# Fitting a minibinder to a mixed hydrophobic and charged face of Arcve_1934

How do you cover exposed hydrophobic side chains when they sit among charged ones? Burying the former is favorable, but stripping water from the latter is costly unless they find polar partners. That was the problem posed by this largely helical site on Arcve_1934, a UPF0292 protein from Archaeoglobales.

Target sequence: MNLEEFFEFVEIIDELRVRAEEGAVIIVEGSKDVEALRELGVQGEILKASALPTPLIVDEVGAREVIILTDWDRRGEILEKDLVRKFSSWGITPDVRIRKRLFALISKEITSIENLSAYYFRVRDELGRKRI

Starting minibinder, 86 residues: SEEEEELKRKLKEIAKRVREVIKEGKKNEDYKKKLLETLDLYDEVFKAKYPISEASRLLAQAILRLAKGDFEEAKEILKEVEEKFL

Structure prediction before any mutation:
């Protein structure tokens, strides 16, 4: 990842921080994904799809804004589509665009949300050590 | 609180570095590396609450605008932060 791409990555993470602070609910697969987002300064409510059946996740979120951040593998894609379908049946349109934007930047390097924080700090440190 | 005052000091330092980059202009070798270093300091304030969180968000936007070469927009954002929060 070059410096320009890293600044775009920072912009996406900053959007997550802001929207979570404003009350958006983020849905990830498991506990390690939550830990990764917390290490990146994402506070707010993060729900684990591994902890609840999809209908109960939708009920827990209620009318709040929702952002889906499942892994960028086949299982994560299936889960994303299932969540979108369930939320849509209740008139809620979850945000799936952040997940897509992240994939466009990082797909050659990582495929899971749990690796986001380690990747972020690794790239930041690598770019900080380069002579420009 | 002591923690809040430390976060305010970091916020002021971020704003100072943004102002310095704006003033020095587009020296590719220096300013983007300085923006990267300023982001290290920004990462230390990510747990802040309002109003520090809003000021820090605006400064992150200014940093990102400078990284894209949008100096005039970054100036406007910095002015807003300095007037409302600093």
């Amino acid at each position: 990842m070059n410096l320009e791409e890293f600044f775009e990555f920072v912009e996406i993470i900053d959007e997550l921080r802001v929207r979570a602070e404003e009350g958006a609910v983020i849905i990830v697969e498991g506990s390690k994904d939550v830990e990764a987002l917390r290490e990146l300064g994402v506070q707010g409510e993060i729900l684990k799809a591994s902890a609840l059946p999809t209908p109960l996740i939708v009920d827990e979120v209620g009318a709040r804004e929702v952002i889906i951040l499942t892994d960028w593998d086949r299982r994560g894609e299936i889960l994303e589509k299932d969540l979108v379908r369930k939320f849509s049946s209740w008139g809620i349109t979850p945000d799936v665009r952040i997940r897509k934007r992240l994939f466009a930047l990082i797909s050659k390097e990582i495929t899971s949300i749990e690796n986001l924080s380690a990747y972020y700090f690794r790239v930041r440190d690598e770019l900080g050590r380069k002579r420009i | 609180s002591e923690e809040e005052e430390e976060l305010k000091r970091k916020l002021k330092e971020i704003a100072k570095r943004v102002r310095e980059v704006i003033k020095e202009g587009k020296k590719n070798e220096d300013y983007k590396k300085k923006l990267l270093e300023t982001l290290d300091l920004y990462d230390e304030v990510f747990k802040a609450k309002y109003p520090i969180s809003e000021a820090s968000r605006l400064l992150a936007q200014a940093i990102l605008r400078l990284a894209k070469g949008d100096f005039e927009e970054a100036k406007e954002i910095l002015k807003e932060v300095e007037e409302k929060f600093l």

All structures and outcomes here are predictions from models, and none was checked by experiment.

The starting binder used mainly its second and third helices. Its Leu35, Leu36, Leu39, Leu64 and Ala67 covered a patch that included target Leu3, Phe6, Phe7 and Val10. Around that patch, binder Lys32 and Lys68 paired with target Glu4 and Glu11, and binder Asp40 and Asp43 with target Arg124. Each step changed the working design, meaning the best binder up to that point, and was judged against it.

## The patch around target Phe7

The first step, L39G, was predicted to bind far worse. Binder Leu39, on helix 2, had rested against target Phe7 and Val10, and with glycine there the model found no reliable binding arrangement. Removing the side chain probably left a hole in the hydrophobic contact, and glycine may also have loosened the helix.

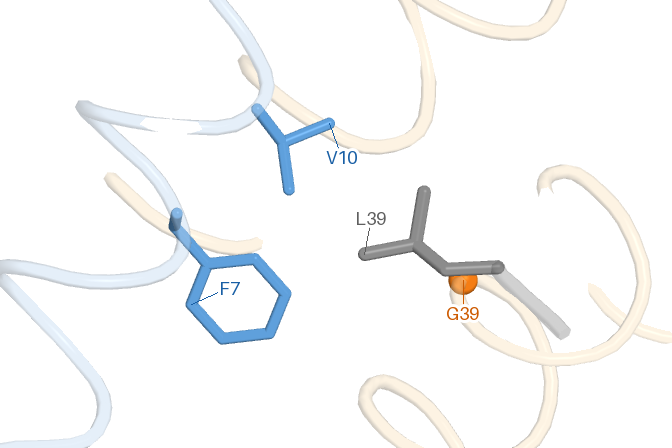
L39G overlaid on the earlier pose by target Phe7 and Val10, with the old side chain in gray, the new in orange and target residues in blue. Only one of the repeated predictions is pictured each time, with dashes for its possible hydrogen bonds; a bond that most other predictions lack is treated as absent in the text.

With A67D, predicted affinity decreased. Binder Ala67, on helix 3, had touched target Phe7, and aspartate still did. The likely cost was a larger, charged group pressed against a nonpolar ring that could not replace its water.

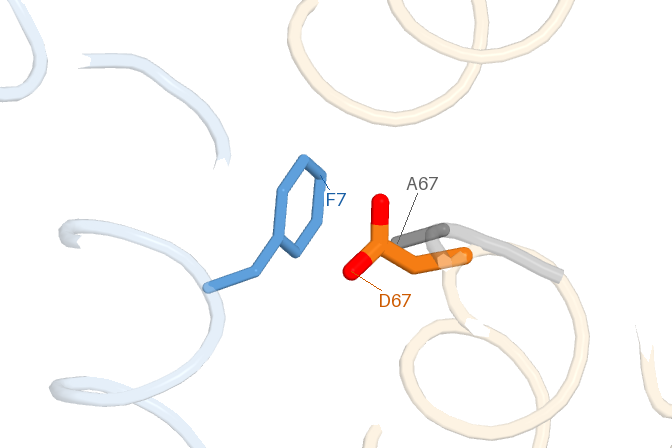
A67D beside target Phe7.

L35H+L36I was predicted to bind much worse. On helix 2, binder Leu35 had covered target Phe7, while Leu36 had reached target Leu3, Phe6 and Leu127. The variant could not be placed with confidence. Histidine brings polarity and isoleucine branches closer to the backbone, so either could have spoiled the fit.

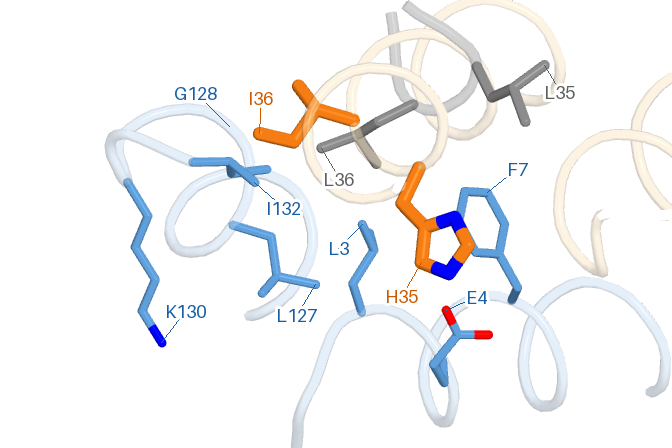
L35H+L36I overlaid on the earlier pose, with target residues including Leu3, Phe7 and Leu127.

A67G gave a large increase in predicted affinity. Where alanine had pressed on target Phe7, glycine only grazed Leu3, Glu4 and Phe7, and the binder settled into a different position. Binder Leu39 now reached target Phe6, Lys49 met target Gln43, and Ile52 met target Val18. In exchange, binder Lys32 lost its salt bridge to target Glu4, and binder Asp43 lost its salt bridge to target Arg124 and its packing on Tyr120.

My reading is that even a methyl group had been in the way of a better overall fit, which also agreed with the aspartate result. A67G became part of the working design.

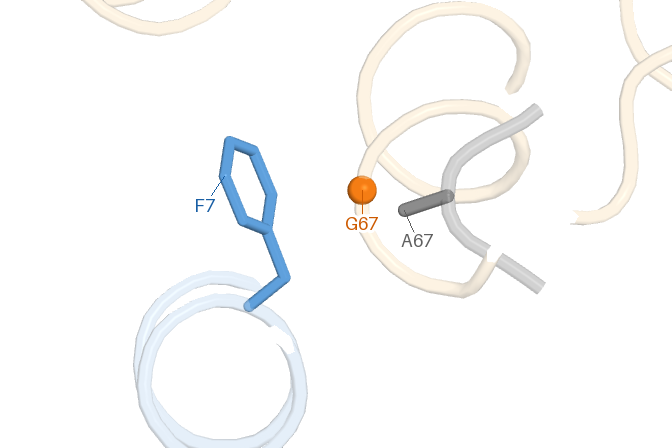
A67G beside target Phe7.

## The polar margins

E37G left predicted affinity about the same. Position 37, on binder helix 2, only brushed target Arg124 with either residue, so the glutamate apparently contributed little. Elsewhere, binder Ile52 gained contact with target Arg17, while the hydrogen bond from binder Tyr42 to target Asp14 and the contact of binder Lys49 with target Gln43 disappeared. The substitution was not kept.

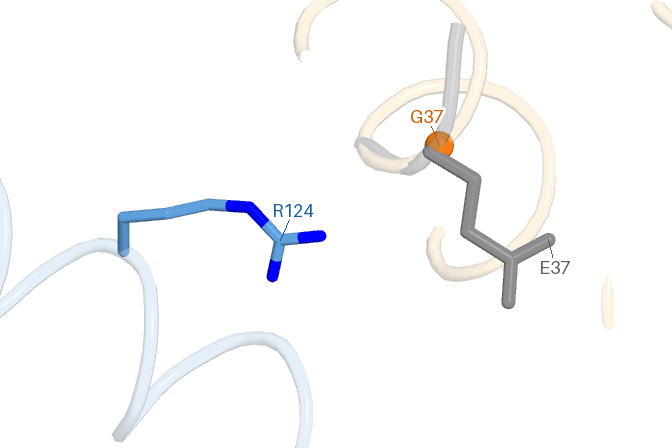
E37G near target Arg124.

Predicted binding was also essentially unchanged by E29N. Neither glutamate nor asparagine in this binder loop made lasting contact with the target, so removing the charge plausibly mattered little. The working design retained Glu29.

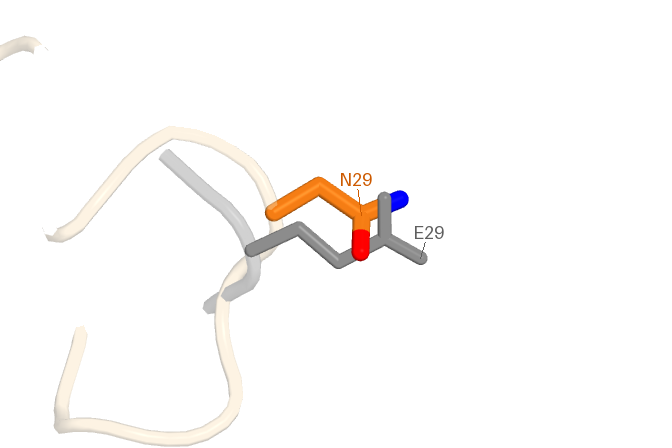
E29N, with no target residue close enough to be drawn.

R65I was predicted to bind worse. Neither the old nor the new side chain at this helix 3 position consistently touched the target, so contacts did not explain the decrease. Arginine may have helped the binder's own helix, or offered longer-range attraction to acidic target residues such as Glu11.

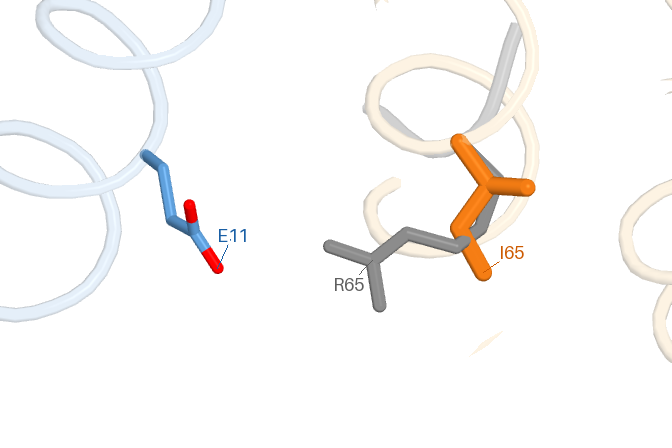
R65I with target Glu11.

Predicted affinity fell sharply with K49I+K68V. Binder Lys49, in a loop, had lain against target Gln43, and Lys68, on helix 3, had lain along target Glu8 and formed a salt bridge with Glu11. No trustworthy pose remained. Short hydrophobic side chains seem poorly suited to these polar neighbors, although the two effects could not be separated.

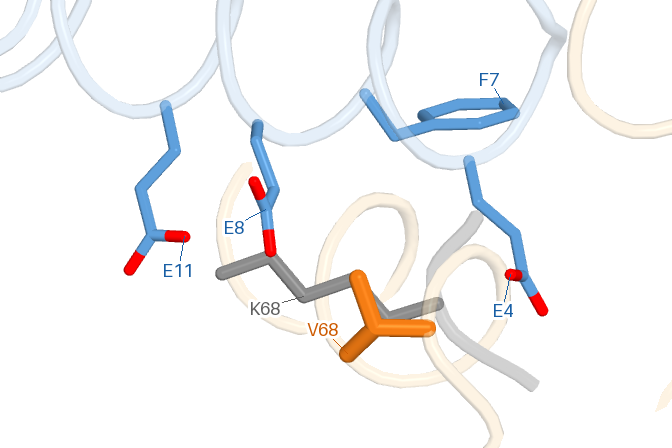
K68V with target Glu4, Phe7, Glu8 and Glu11.

## Binder helix 2 and the loop after it

F46P was predicted to bind far worse. Binder Phe46, near the end of helix 2, had rested on target Arg17, whereas proline made no lasting contact. The binder shifted, and its Tyr42, Lys49 and Ile52 lost their respective interactions with target Asp14, Gln43 and Val18, although its Asp43 regained the salt bridge to target Arg124. Proline removed a flat surface for the arginine to lie against and, lacking a backbone NH, probably distorted the helix too.

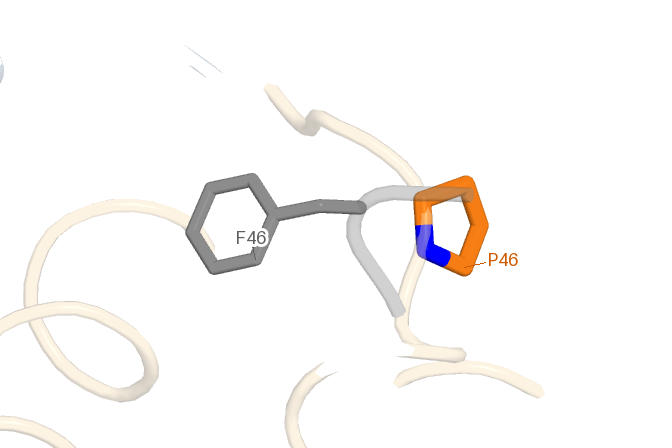
F46P, with the old binder overlaid on the new pose and no target residue close enough to be drawn.

For D40N+I52L, predicted affinity decreased. Binder Asp40 had formed a salt bridge with target Arg124, which asparagine replaced with a neutral hydrogen bond and packing. In the loop, binder Ile52 had touched target Val18 and Glu21, but leucine kept only Glu21. The interactions of binder Tyr42 with target Asp14 and binder Lys49 with target Gln43 also went. Gains elsewhere, including a salt bridge from binder Asp43 to target Arg124, evidently did not compensate. Either substitution could have been responsible.

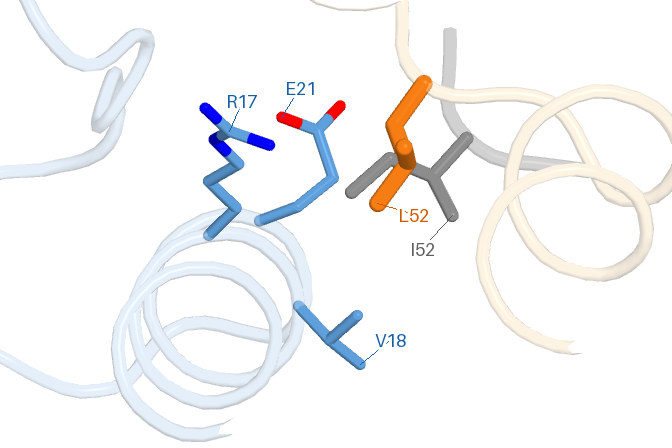
I52L among target Arg17, Val18 and Glu21.

The conservative swap L39I was predicted to bind worse. Leucine had reached target Phe6, Phe7 and Val10, and isoleucine kept the latter two but missed Phe6. New peripheral contacts, such as a hydrogen bond from binder Lys33 to the backbone of target Gly128, did not rescue it. Because the two side chains are isomers, the result suggested that shape mattered here as well as hydrophobicity.

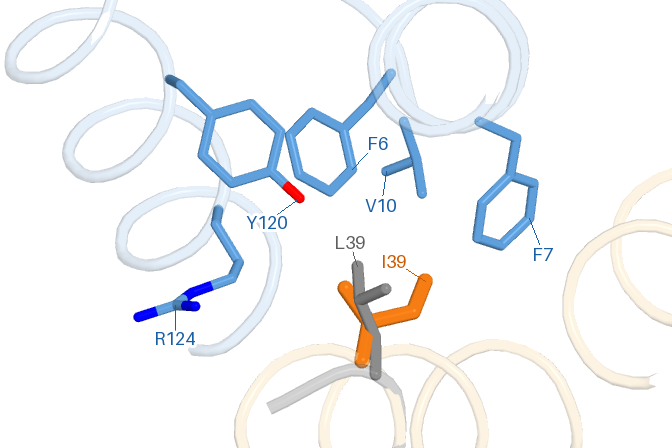
L39I with target Phe6, Phe7, Val10, Tyr120 and Arg124.

E37P+I52R produced a large decrease in predicted affinity. Proline gave up the glancing contact with target Arg124 and put a helix breaker inside binder helix 2. Arginine at 52 formed a salt bridge with target Glu21, but left Val18 and brought its positive charge close to target Arg17. The binder moved, pulling its Leu39 off target Phe7 and its Phe46 off target Arg17.

Glycine had been tolerated at 37, but that said little about proline, so neither substitution could be singled out. New salt bridges did not guarantee a better design.

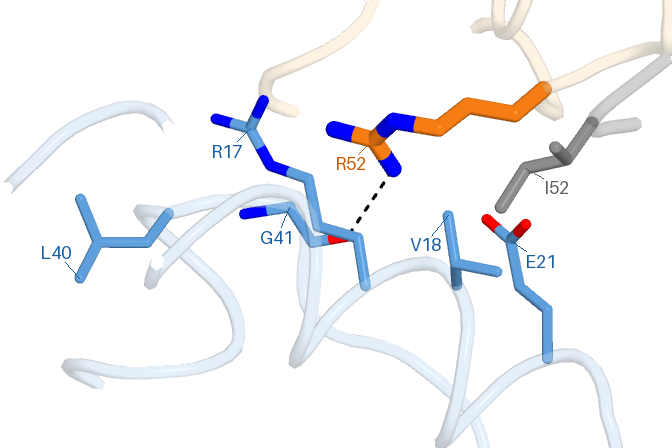
I52R with target residues including Arg17, Val18 and Glu21.

F46M+G67I was predicted to bind much worse. Methionine only skimmed target Arg17 and Gly41, where the phenyl ring had sat on Arg17, and isoleucine restored a side chain against target Phe7. As the pose changed, binder Lys32 regained target Glu4, while binder Lys49 and Ile52 lost target Gln43 and Val18, reversing part of what A67G had done. Binder Asp43 also lost a salt bridge to target Arg17. Crowding at 67 was a plausible cause, though the missing ring may have contributed.

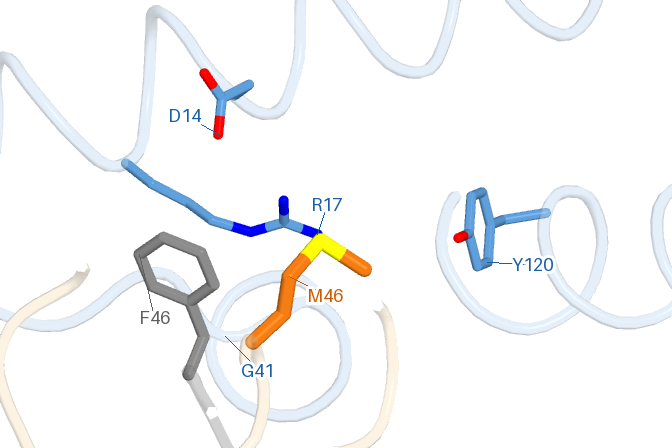
F46M with target Asp14, Arg17, Gly41 and Tyr120.

L39M lowered predicted affinity steeply. Methionine held on to target Val10 but lost both Phe6 and Phe7, and added contacts from binder Asp40 and Asp43 to target Arg124 did not make up for that. A flexible, unbranched chain apparently could not fill the space as leucine's forked tip had.

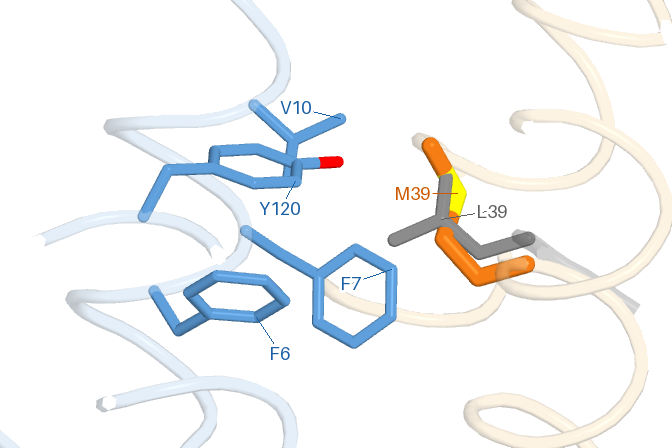
L39M with target Phe6, Phe7, Val10 and Tyr120.

## Binder helix 3 and the hydrophobic patch

R65F was predicted to bind worse. Like arginine, phenylalanine made no persistent target contact, and the only gain was between binder Ile52 and target Arg17. Both hydrophobic replacements at 65 had now fared worse, suggesting an indirect role for the arginine that the contacts did not reveal.

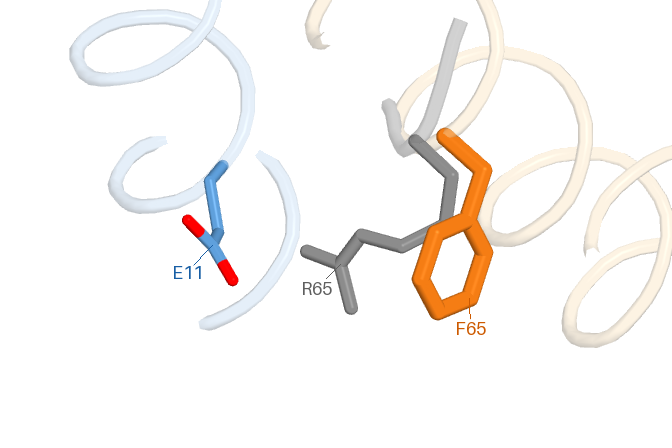
R65F with target Glu11.

With K27D+I63L, predicted affinity increased. Position 27, in a binder loop, stayed clear of the target before and after. On helix 3, Ile63 had hardly reached target Phe7, whereas leucine packed against it. Binder Lys68 also gained contact with target Phe7, Leu35 reached target Leu3, and Lys26 formed a salt bridge with target Glu4.

Better coverage of Phe7 was an attractive explanation, but the charge reversal at 27 could have influenced the loop, and neither change was tried alone. Both joined A67G in the working design.

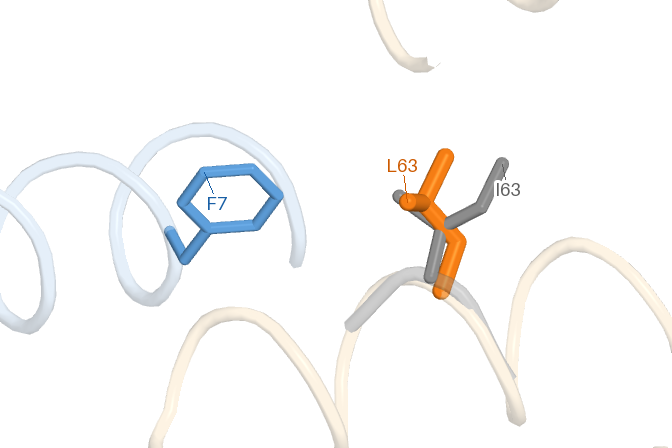
I63L beside target Phe7.

L35Y was predicted to bind far worse. Binder Leu35 had been nestled against target Leu3 and Phe7, and with tyrosine the model no longer settled on a dependable complex. A rigid ring with a polar group probably did not fit this nonpolar space, as may also have been true of the earlier histidine.

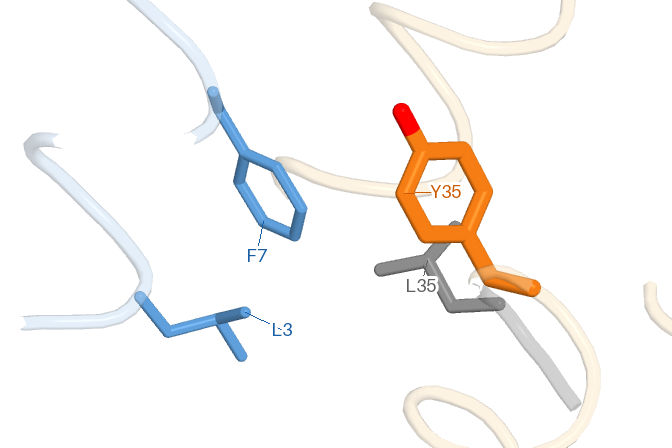
L35Y overlaid on the earlier pose beside target Leu3 and Phe7.

A large drop in predicted affinity followed L39A. Alanine kept target Phe7 but fell short of Phe6 and Val10. Binder Leu36 also lost target Arg124 and Phe46 lost target Gly41, despite a new salt bridge from binder Glu29 to target Arg131. Alanine favors helices, so this pointed to lost packing, more than helix stability, as the common problem at 39.

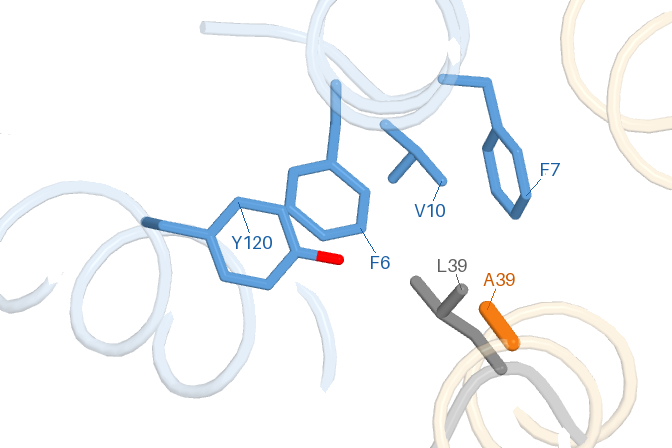
L39A with target Phe6, Phe7, Val10 and Tyr120.

## The edge around target Arg17

F46H was predicted to bind better. Histidine preserved phenylalanine's contacts with target Arg17 and Gly41 and added a hydrogen bond to target Gln43 involving the backbone. Nearby, binder Tyr42 packed against target Asp14, while binder Ile52 gained contact with target Arg17 and a backbone hydrogen bond with Glu21. A smaller, more polar ring seemed to suit this edge while retaining the flat face that proline and methionine lacked. The substitution was carried forward.

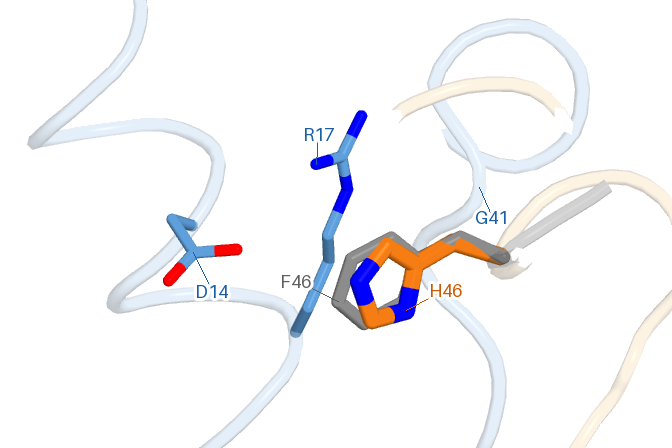
F46H with target Asp14, Arg17 and Gly41.

## What this target asks of a binder

The best design overall carried K27D+F46H+I63L+A67G. It was predicted to bind far better than the start, with a confidently modelled interface.

Its sequence: SEEEEELKRKLKEIAKRVREVIKEGKDNEDYKKKLLETLDLYDEVHKAKYPISEASRLLAQALLRLGKGDFEEAKEILKEVEEKFL

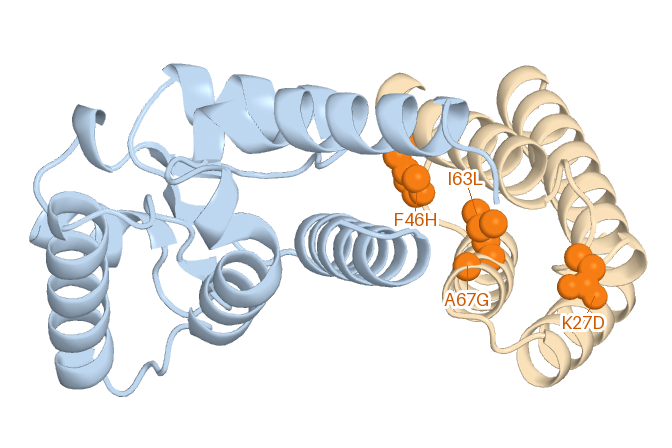
The whole final complex, with the target in pale blue, the binder in pale orange and side chains that differ from the start as orange spheres.

The predictions favored closely fitted aliphatic side chains over target Leu3, Phe6, Phe7 and Val10, supplied by binder leucines 35, 36, 39, 63 and 64. The evidence was strongest at 39, where glycine, alanine, isoleucine and methionine all did worse, and at 35, which did not accept tyrosine. Beside target Phe7, binder position 67 did best with no side chain at all.

Around that patch, the models favored a flat, polar ring at binder 46 against target Arg17. The best design also kept binder Ile52 on target Val18, and paired binder Asp40, Asp43, Arg57 and Lys68 with target Arg124, Arg17, Glu22 and Glu11, respectively. Binder Tyr42 hydrogen-bonded to target Asp14, and binder Lys49 lay against target Gln43. These were supported less directly, having been changed only in pairs or not at all.

On the same predicted evidence, I would avoid bulk or charge at binder 67, proline in helix 2, hydrophobic replacements for binder Arg65, and any trade of central hydrophobic packing for extra salt bridges at the margins.